The site considered here on ureidoglycolate lyase poses a problem of mixed chemistry. Long, flexible arginines and lysines, many of them on loops, lie among a few hydrophobic side chains, and a binder that buries any of this surface has to make up for the water it displaces. Our binder is a 63-residue miniprotein. All the structures and binding outcomes that follow are computer predictions, with nothing measured at the bench.

Target sequence: MQWARGKTGNGTEVIGVIADDMLHPRAALGSDEAAGEAIPLADVTLMAPVKPGKFIGLWNNFKAAAEKGGHAHPEHPLYFFKADTSLSGPGAVVEIPASAGRVVFEGELGIVIGKTCKDITPEEAKQAILGYTCINDFTSLDILNADPSFPQWTRAKSFDGFGVAGPVIETEIDWSALEIKVLVNERERQSYPASDMILPPEQIVSCLSRDMTLHPGDLIACGTSLGARPVKPGMAVEVVIEGIGSVGVTMSAPPE

Starting binder: GEDLFEQARELFEEAMEREGLPFDEEDMERFLSGYEYYSDDDFDDEEKEDLAEDFVDWYRRNR

In silico complex, binder last:
């Protein structure tokens, strides 16, 4: 089952399920309640499939990257927040601000929370996860590395458009069989298996739920692995996960 | 790593020389450490040339 959020020709936002080239409106994310007539998918402009109350990202959650970087395997998620204004979706134009300096893409698997939870076990977390989406976690390396006494993870990752999500939420998929890929100008530049995670999705959600209440639509990026590369104005950058889809944006320069 | 450093060292040195800037291996090591999530095996020749240009720009910003 694939959930999507989109805008119709009259500017109305709709959340629903994609089937037979139609968007079937639902009352809310994860709801069985129909909320109107089916809309041809060709008449819908897809958006990021959630508007998260919390947009959380992980650092150092892949064994290959931990080994190359000489980092221990964390027992608890090492996480930061992306500002809600960082959110963007399919077809966005993402500006690289002059103040960001060097910017890299980071292709990631995203977890979408489906129900309110706090202090849950990993087994309960399997029921709390609605599904998965593609994430691009754009990052300013220069900001992140500028002050070694306090790396500004959230600042480096929160510029407008730096949190790309989409195209859909897939609810019926084996996350451990997925491959996360990034294409730059149609050339593959990053590729890694989701099965290389140090902390799998149910463990991530369980641990985070002990720190805070998680709500439906909260978005958790599972981390990236090796292969992050620079982006420059004019590049088309696409995160691809077979079984979910692809989400692409175009990078732009700041106004003169 | 050592593989990307050794593979691209000459390109970085040539890019700095073209700009009349000093090349120092310590500066190149510092610049490359900012790419902790990349793989030497994944960079092609065009990408290595782009990194050398980025190194020139980085040096000017961080002198």
């Amino acid at each position: 089952m694939q959930w999507a959020r989109g805008k119709t020709g009259n500017g109305t936002e709709v959340i629903g399920v994609i089937a037979d080239d139609m968007l079937h409106p639902r009352a809310a994310l994860g709801s069985d309640e129909a909320a109107g007539e089916a809309i041809p998918l060709a008449d819908v402009t897809l958006m990021a499939p959630v508007k998260p109350g919390k947009f959380i990202g992980l650092w150092n959650n892949f064994k290959a990257a931990a080994e190359k970087g000489g980092h221990a395997h964390p027992e608890h998620p090492l996480y930061f927040f992306k500002a809600d204004t960082s959110l963007s979706g399919p077809g966005a134009v993402v500006e690289i601000p002059a103040s960001a300096g060097r910017v890299v893409f980071e292709g990631e698997l995203g977890i979408v929370i489906g129900k309110t939870c706090k202090d849950i076990t990993p087994e309960e977390a399997k029921q709390a996860i609605l599904g998965y989406t593609c994430i691009n976690d754009f990052t300013s390396l220069d900001i992140l590395n500028a002050d070694p006494s306090f790396p500004q993870w959230t600042r480096a990752k929160s510029f407008d458009g730096f949190g790309v999500a989409g195209p859909v939420i897939e609810t019926e998929i084996d996350w451990s069989a997925l491959e996360i890929k990034v294409l730059v100008n149609e050339r593959e530049r990053q590729s890694y298996p989701a099965s290389d995670m140090i902390l799998p999705p149910e463990q991530i959600v369980s641990c985070l739920s002990r720190d805070m209440t998680l709500h439906p639509g909260d978005l958790i990026a599972c981390g990236t692995s090796l292969g992050a590369r620079p982006v420059k104005p004019g590049m088309a950058v696409e995160v691809v996960i077979e079984g979910i889809g692809s989400v692409g944006v175009t990078m732009s320069a700041p106004p003169e | 790593g050592e593989d990307l450093f050794e593979q691209a060292r000459e390109l970085f040195e040539e890019a700095m020389e073209r700009e009349g800037l000093p090349f120092d291996e310590e500066d190149m090591e510092r610049f490359l450490s900012g790419y902790e999530y990349y793989s030497d095996d994944d960079f092609d020749d065009e990408e290595k040339e782009d990194l050398a240009e980025d190194f020139v720009d980085w040096y000017r910003r961080n002198r």

At the outset, the binder's second helix rests against the target's Arg102, Val104, Leu141 and Pro230. The following loop runs past the target's Trp59, Lys68 and Arg229, and the third helix brings carboxylates to its Arg189, Arg229 and Lys232. Each step edits the binder and is compared with the baseline, the best design up to that point.

The first step is F43D, at a loop phenylalanine that lies against the target's Arg229. Introduced into the baseline, it produces a large loss in predicted binding, and the complex can no longer be placed with confidence. Aspartate looks a natural partner for arginine, but the likely reading is that this arginine is better served here by a broad ring to lie on.

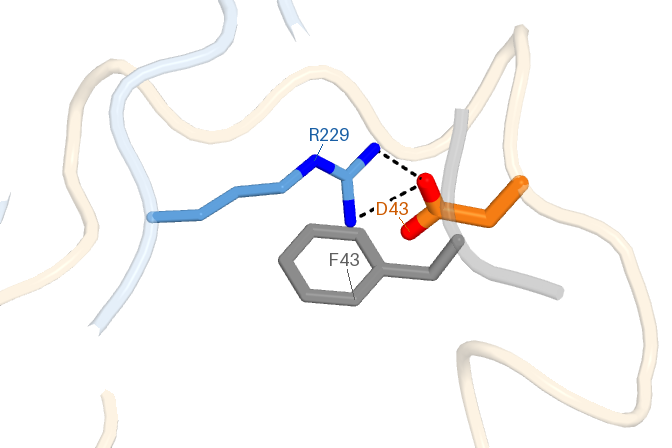
F43D beside target Arg229, with the old side chain gray, the new one orange and target residues blue, as in all the close-ups. Throughout, dashed lines are the polar contacts of just the one model drawn; the text counts only contacts that most of the models share.

Next comes F31I/L51M/R61L. The binder's Phe31 rests on target Arg102 and hydrogen-bonds to it through the backbone, Leu51 grazes target Pro230, and Arg61 pairs with target Asp142 while sitting near the like charge of Arg102. The predicted hold is far looser, with no reliable pose. Losing the ring or the salt bridge could be responsible, but the three edits cannot be separated.

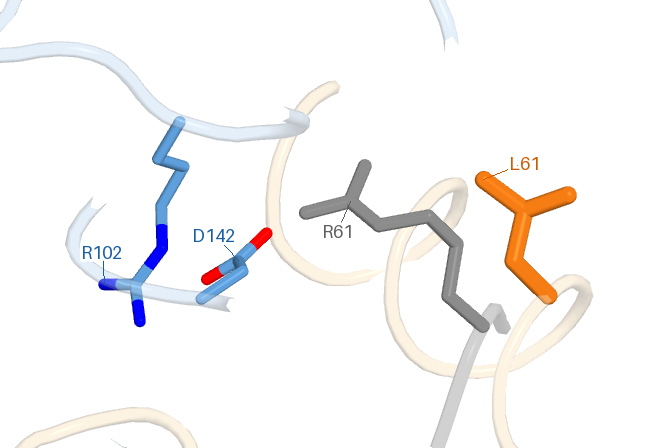
R61L with target Arg102 and Asp142.

Y37G removes a loop tyrosine that hydrogen-bonds to target Trp59, packs against Trp59, Ala65 and Ser225, and pairs its backbone with Gly227. With this edit in place, the binder is expected to bind worse. The glycine only brushes target Lys68, while binder Tyr35 and Glu36 lose contacts with target Val104 and Trp59, respectively. In this setting, apparently, nothing makes up for the missing ring.

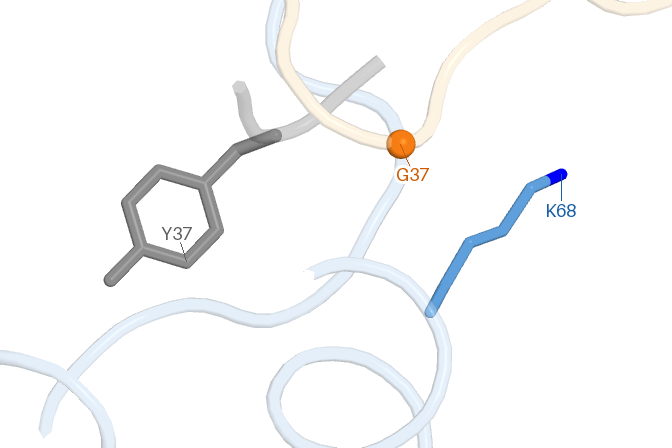
Y37G near target Lys68, with the old binder laid onto the new pose.

In S39A/F43Y/E46P, the serine and glutamate being replaced only skim the target's Lys68 and Arg187, respectively, while the phenylalanine covers its Arg229. The combination produces a loss in predicted binding. Binder Tyr43 makes only glancing contact with target residues 228 to 230, Ala39 stays marginal, and Pro46 has no steady partner. Weaker packing on the arginine may contribute, though no single edit can be blamed.

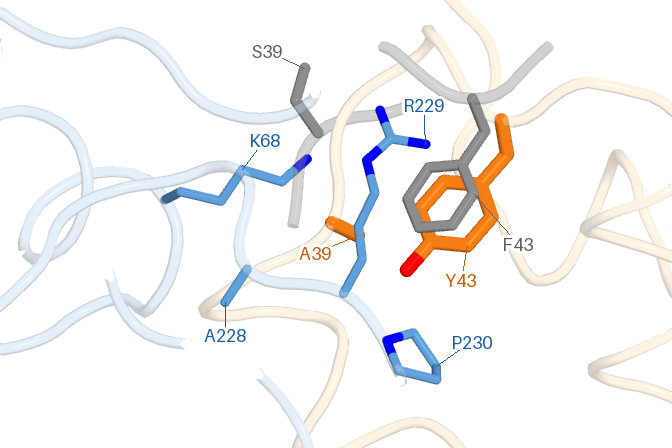
F43Y and S39A with target Lys68, Ala228, Arg229 and Pro230.

F43W puts a larger ring in place of that same phenylalanine on target Arg229. The modelled hold is tighter, and this becomes the baseline. The indole reaches both Arg229 and Pro230 of the target, and flat aromatic faces suit guanidinium groups and proline rings alike. That extra coverage probably outweighs two hydrogen bonds lost nearby, from binder Glu36 and Tyr37; the latter also picks up packing on target His71.

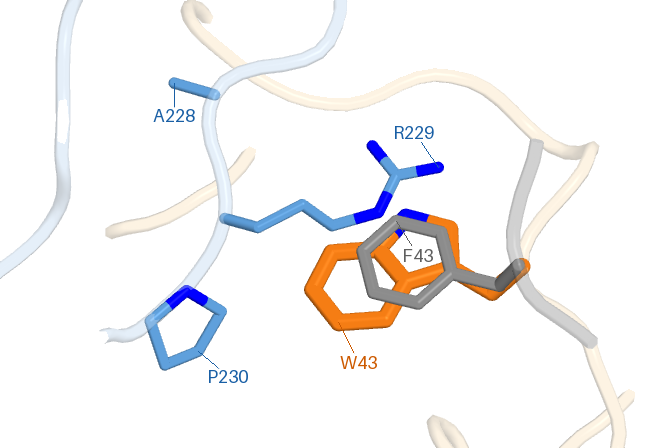
F43W with target Ala228, Arg229 and Pro230.

We then have G34V/Y37G/S39T. Binder Gly34, in the second helix, hardly meets target Arg102, Leu141 and Asn145; Tyr37 now lies on target Trp59 and His71; and Ser39 skims target Lys68 and residues 226 to 228. This binder is predicted to bind better, and all three edits are carried forward. Val34 packs against the three residues the glycine scarcely reached, and Thr39 hydrogen-bonds to target Arg229 and the Ala228 backbone. Gly37 has no steady contact. Since Y37G alone was unfavorable earlier, I suspect the other two edits compensate, but neither is tested alone and the background has changed.

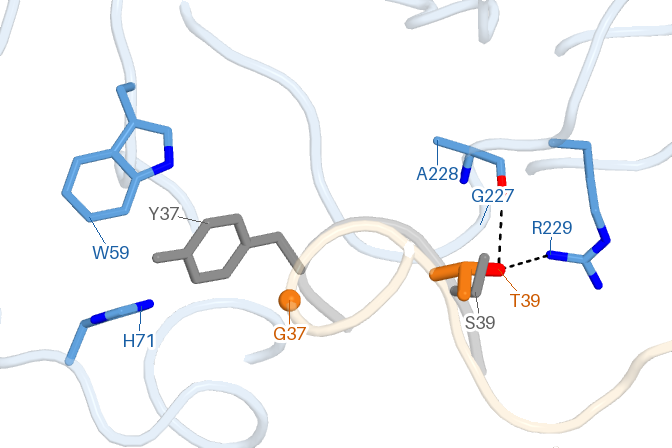
S39T and Y37G with target Trp59, His71, Gly227, Ala228 and Arg229.

D50F replaces a third-helix aspartate that just reaches target Lys232. It produces a loss in computed binding. The phenylalanine does pack on target Lys232 and Met235, but binder Thr39 loses both hydrogen bonds and binder Asp44 loses a salt bridge to target Arg187. The added packing seems to come at the expense of the loop's fit.

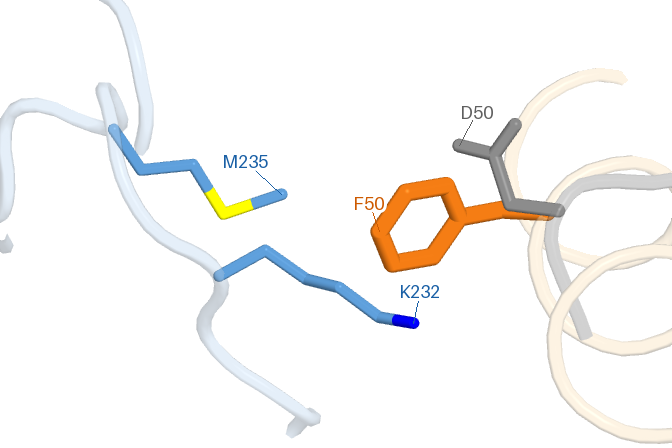
D50F with target Lys232 and Met235.

Consider Y35L/D40E/W58Y. Binder Tyr35 spans target Leu141 and Pro230, Asp40 pairs with target Arg229, and Trp58 grazes target Arg102. The effect on the predicted hold is a large loosening. Leu35 keeps only the proline contact, Glu40 fails to keep the salt bridge, and Tyr58 remains peripheral. Either of the first two could matter, since conserving hydrophobicity or charge does not conserve shape.

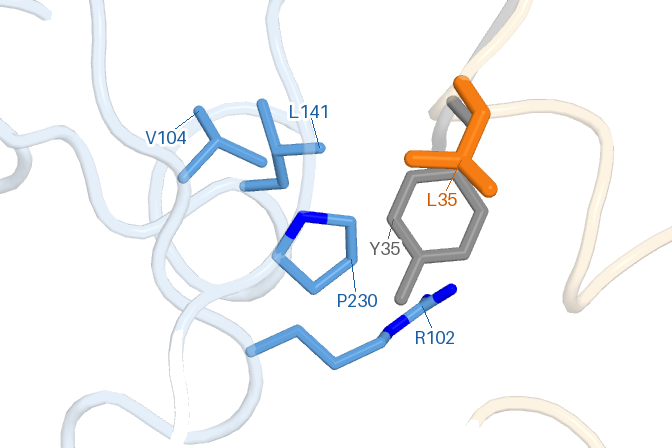
Y35L with target Arg102, Val104, Leu141 and Pro230.

V34P/D40E/E47K alters the valine set against target Arg102, Leu141 and Asn145, the aspartate paired with target Arg229, and a third-helix glutamate that bridges target Arg189 and Arg229. With these in place, the binder is expected to bind far worse, and no dependable pose emerges. A proline within a helix and a lysine facing two arginines are both plausible causes.

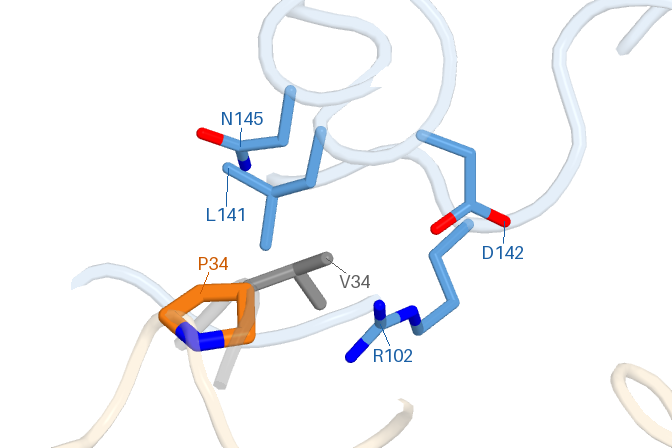
V34P with target Arg102, Leu141, Asp142 and Asn145.

D41H changes a loop aspartate that forms a salt bridge with target Lys68. Introduced into the baseline, it weakens predicted binding. The histidine only brushes target Leu226, Gly227 and Arg229. Binder Asp40 takes over the lysine, but Tyr38 and Thr39 give up some contacts, which suggests that Asp41 helps hold the loop in register.

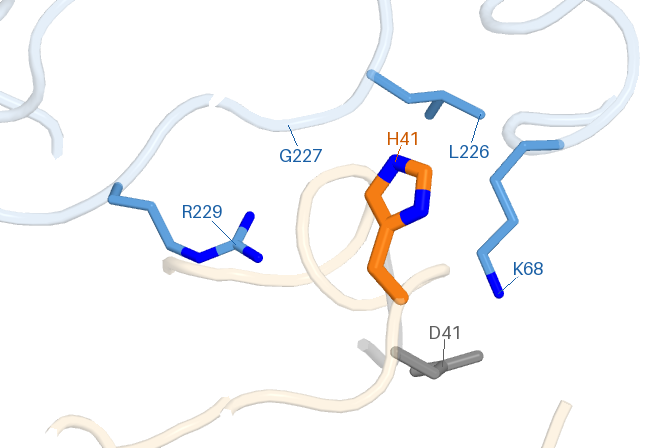
D41H with target Lys68, Leu226, Gly227 and Arg229.

E47H addresses, on its own, the glutamate that packs on target Arg189 and pairs with both Arg189 and Arg229. The modelled hold is far looser, and the binder's position becomes uncertain. A mostly neutral imidazole presumably cannot stand in for a carboxylate shared between two positive charges.

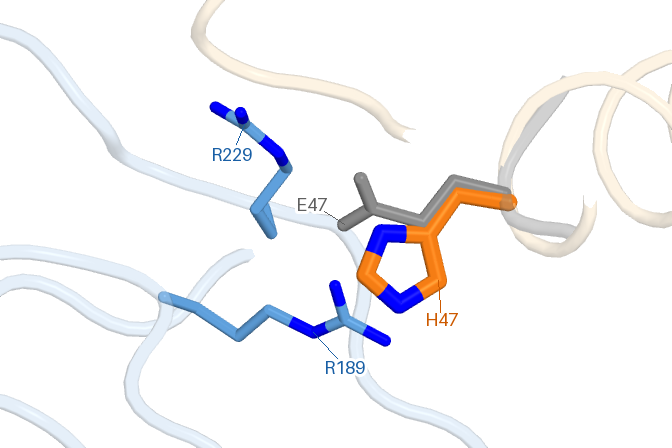
E47H with target Arg189 and Arg229, the variant laid onto the earlier design's pose.

E47A trims the same bridging glutamate to a methyl group. This binder is predicted to bind far worse. The alanine scarcely reaches either target arginine, and binder Thr39 loses its hydrogen bond to Arg229. Alanine is small and comfortable in a helix, so bulk alone is an unlikely explanation at position 47; what the lysine, histidine and alanine variants all lack is the carboxylate.

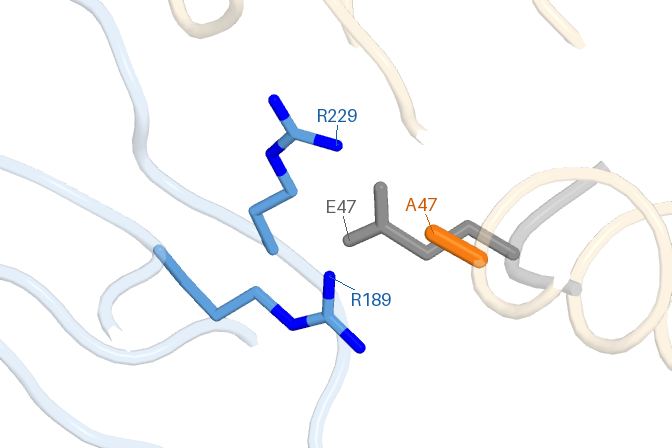
E47A with target Arg189 and Arg229.

W43F returns the tryptophan on target Arg229 and Pro230 to the starting phenylalanine. It produces a large loss in predicted binding. The smaller ring hardly engages Arg229, the pose shifts, and binder Tyr38 comes away from target Glu106, Leu141 and Leu144. The indole therefore seems to set the position of the whole loop.

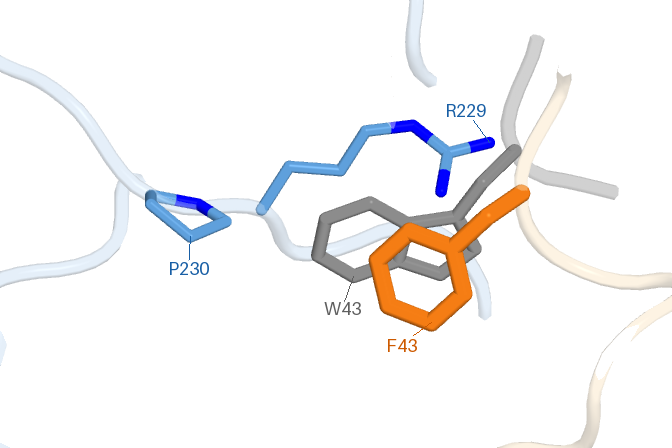
W43F with target Arg229 and Pro230.

F31E exchanges the ring resting on target Arg102 for an acid. The computed hold is looser. The glutamate keeps the backbone hydrogen bond and does form a salt bridge with Arg102, but the packing goes, as do both hydrogen bonds from binder Thr39. An ion pair here is probably worth less than an aromatic face.

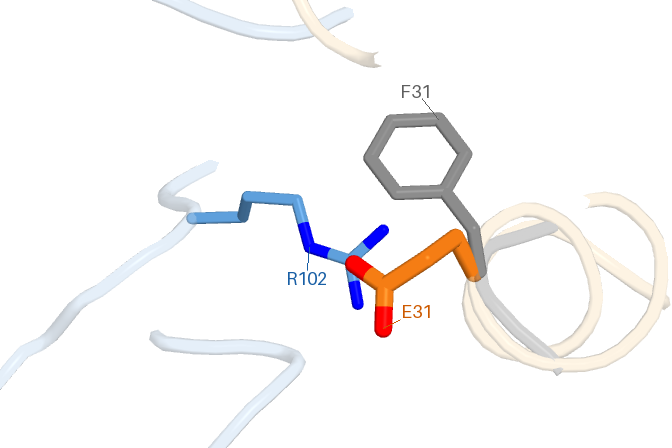
F31E with target Arg102.

D54Q neutralizes a third-helix aspartate paired with target Lys232. With it, the binder is expected to bind worse. The glutamine only skims target Arg102 and Pro230. Binder Asp50 picks up the lysine, but this apparently does not replace a charge at position 54.

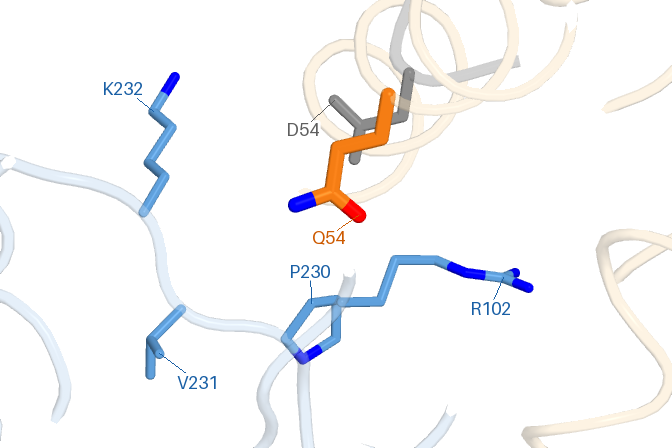
D54Q with target Arg102, Pro230, Val231 and Lys232.

Y38K replaces a loop tyrosine that packs on target Glu106, Leu141 and Leu144 and pairs its backbone with Ala228. The edit produces a gain in predicted binding and joins the baseline. The lysine keeps the Leu141 packing and now makes backbone hydrogen bonds to both Gly227 and Ala228 of the target. A slimmer side chain may let the two backbones pair more fully. Attraction to target Glu106 is conceivable, but no salt bridge appears.

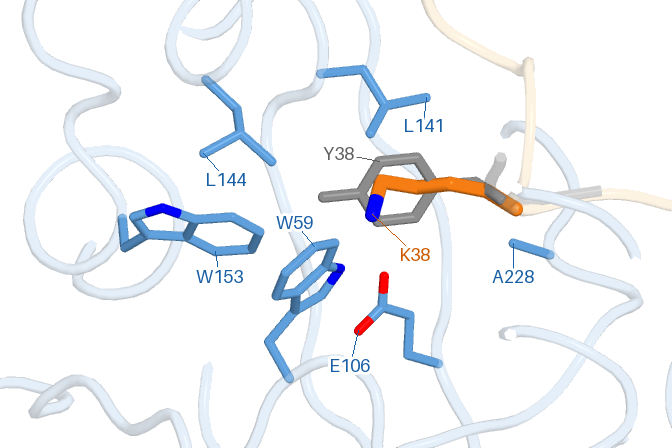
Y38K with target Trp59, Glu106, Leu141, Leu144, Trp153 and Ala228.

E46K reverses the charge of a third-helix glutamate now paired with target Arg187. The predicted hold is looser. The lysine finds no steady partner, and although binder Asp44 pairs with Arg187 instead, binder Tyr35 and Glu47 lose some packing. A positive charge is probably ill suited to this arginine-rich edge.

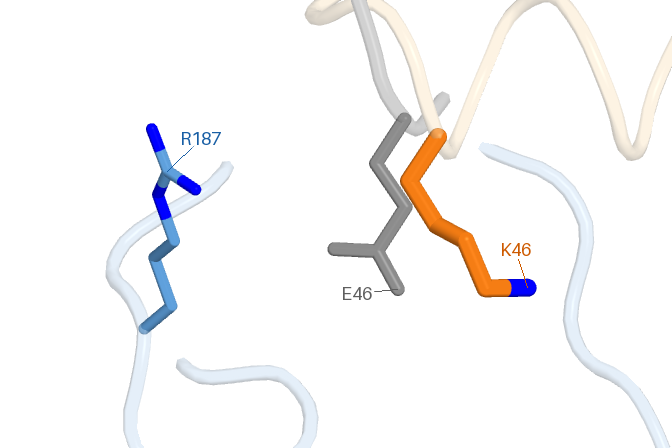
E46K with target Arg187.

The best design overall thus carries G34V/Y37G/Y38K/S39T/F43W. It has a confidently modelled interface and is predicted to bind far better than the starting binder.

Final binder: GEDLFEQARELFEEAMEREGLPFDEEDMERFLSVYEGKTDDDWDDEEKEDLAEDFVDWYRRNR

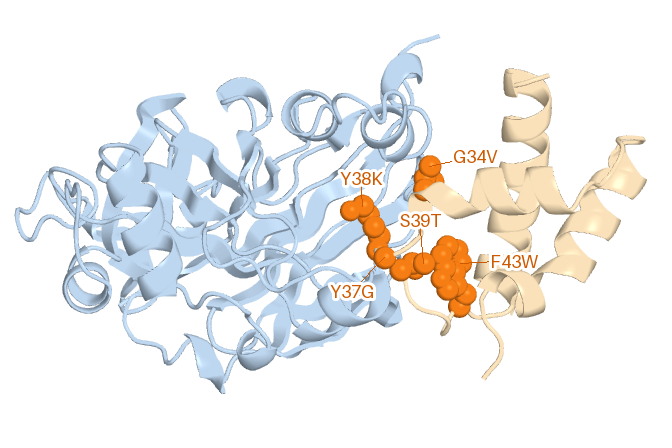
The final complex, with the target pale blue, the binder pale orange and the side chains that differ from the start as orange spheres.

The predictions favor a binder that surrounds the target's Arg229, with a tryptophan at position 43 covering it and Pro230, and a glutamate at 47 linking it to Arg189. They also favor acids at binder positions 41, 46 and 54, facing target Lys68, Arg187 and Lys232, and a ring at 31 against target Arg102. Lysine is preferred to tyrosine at 38, where the binder's backbone pairs with the target's.

The evidence for four other binder residues comes only from combined edits: Val34 and Tyr35 on the patch around target Leu141, and Thr39 and Asp40 beside target Arg229. What the predictions discourage is swapping the rings at 31 or 43 for acids, shrinking the ring at 43, neutralizing or reversing the paired carboxylates, and adding a bulky hydrophobe at 50. On this target, a new contact appears to be worth little if it unsettles the binder's loop.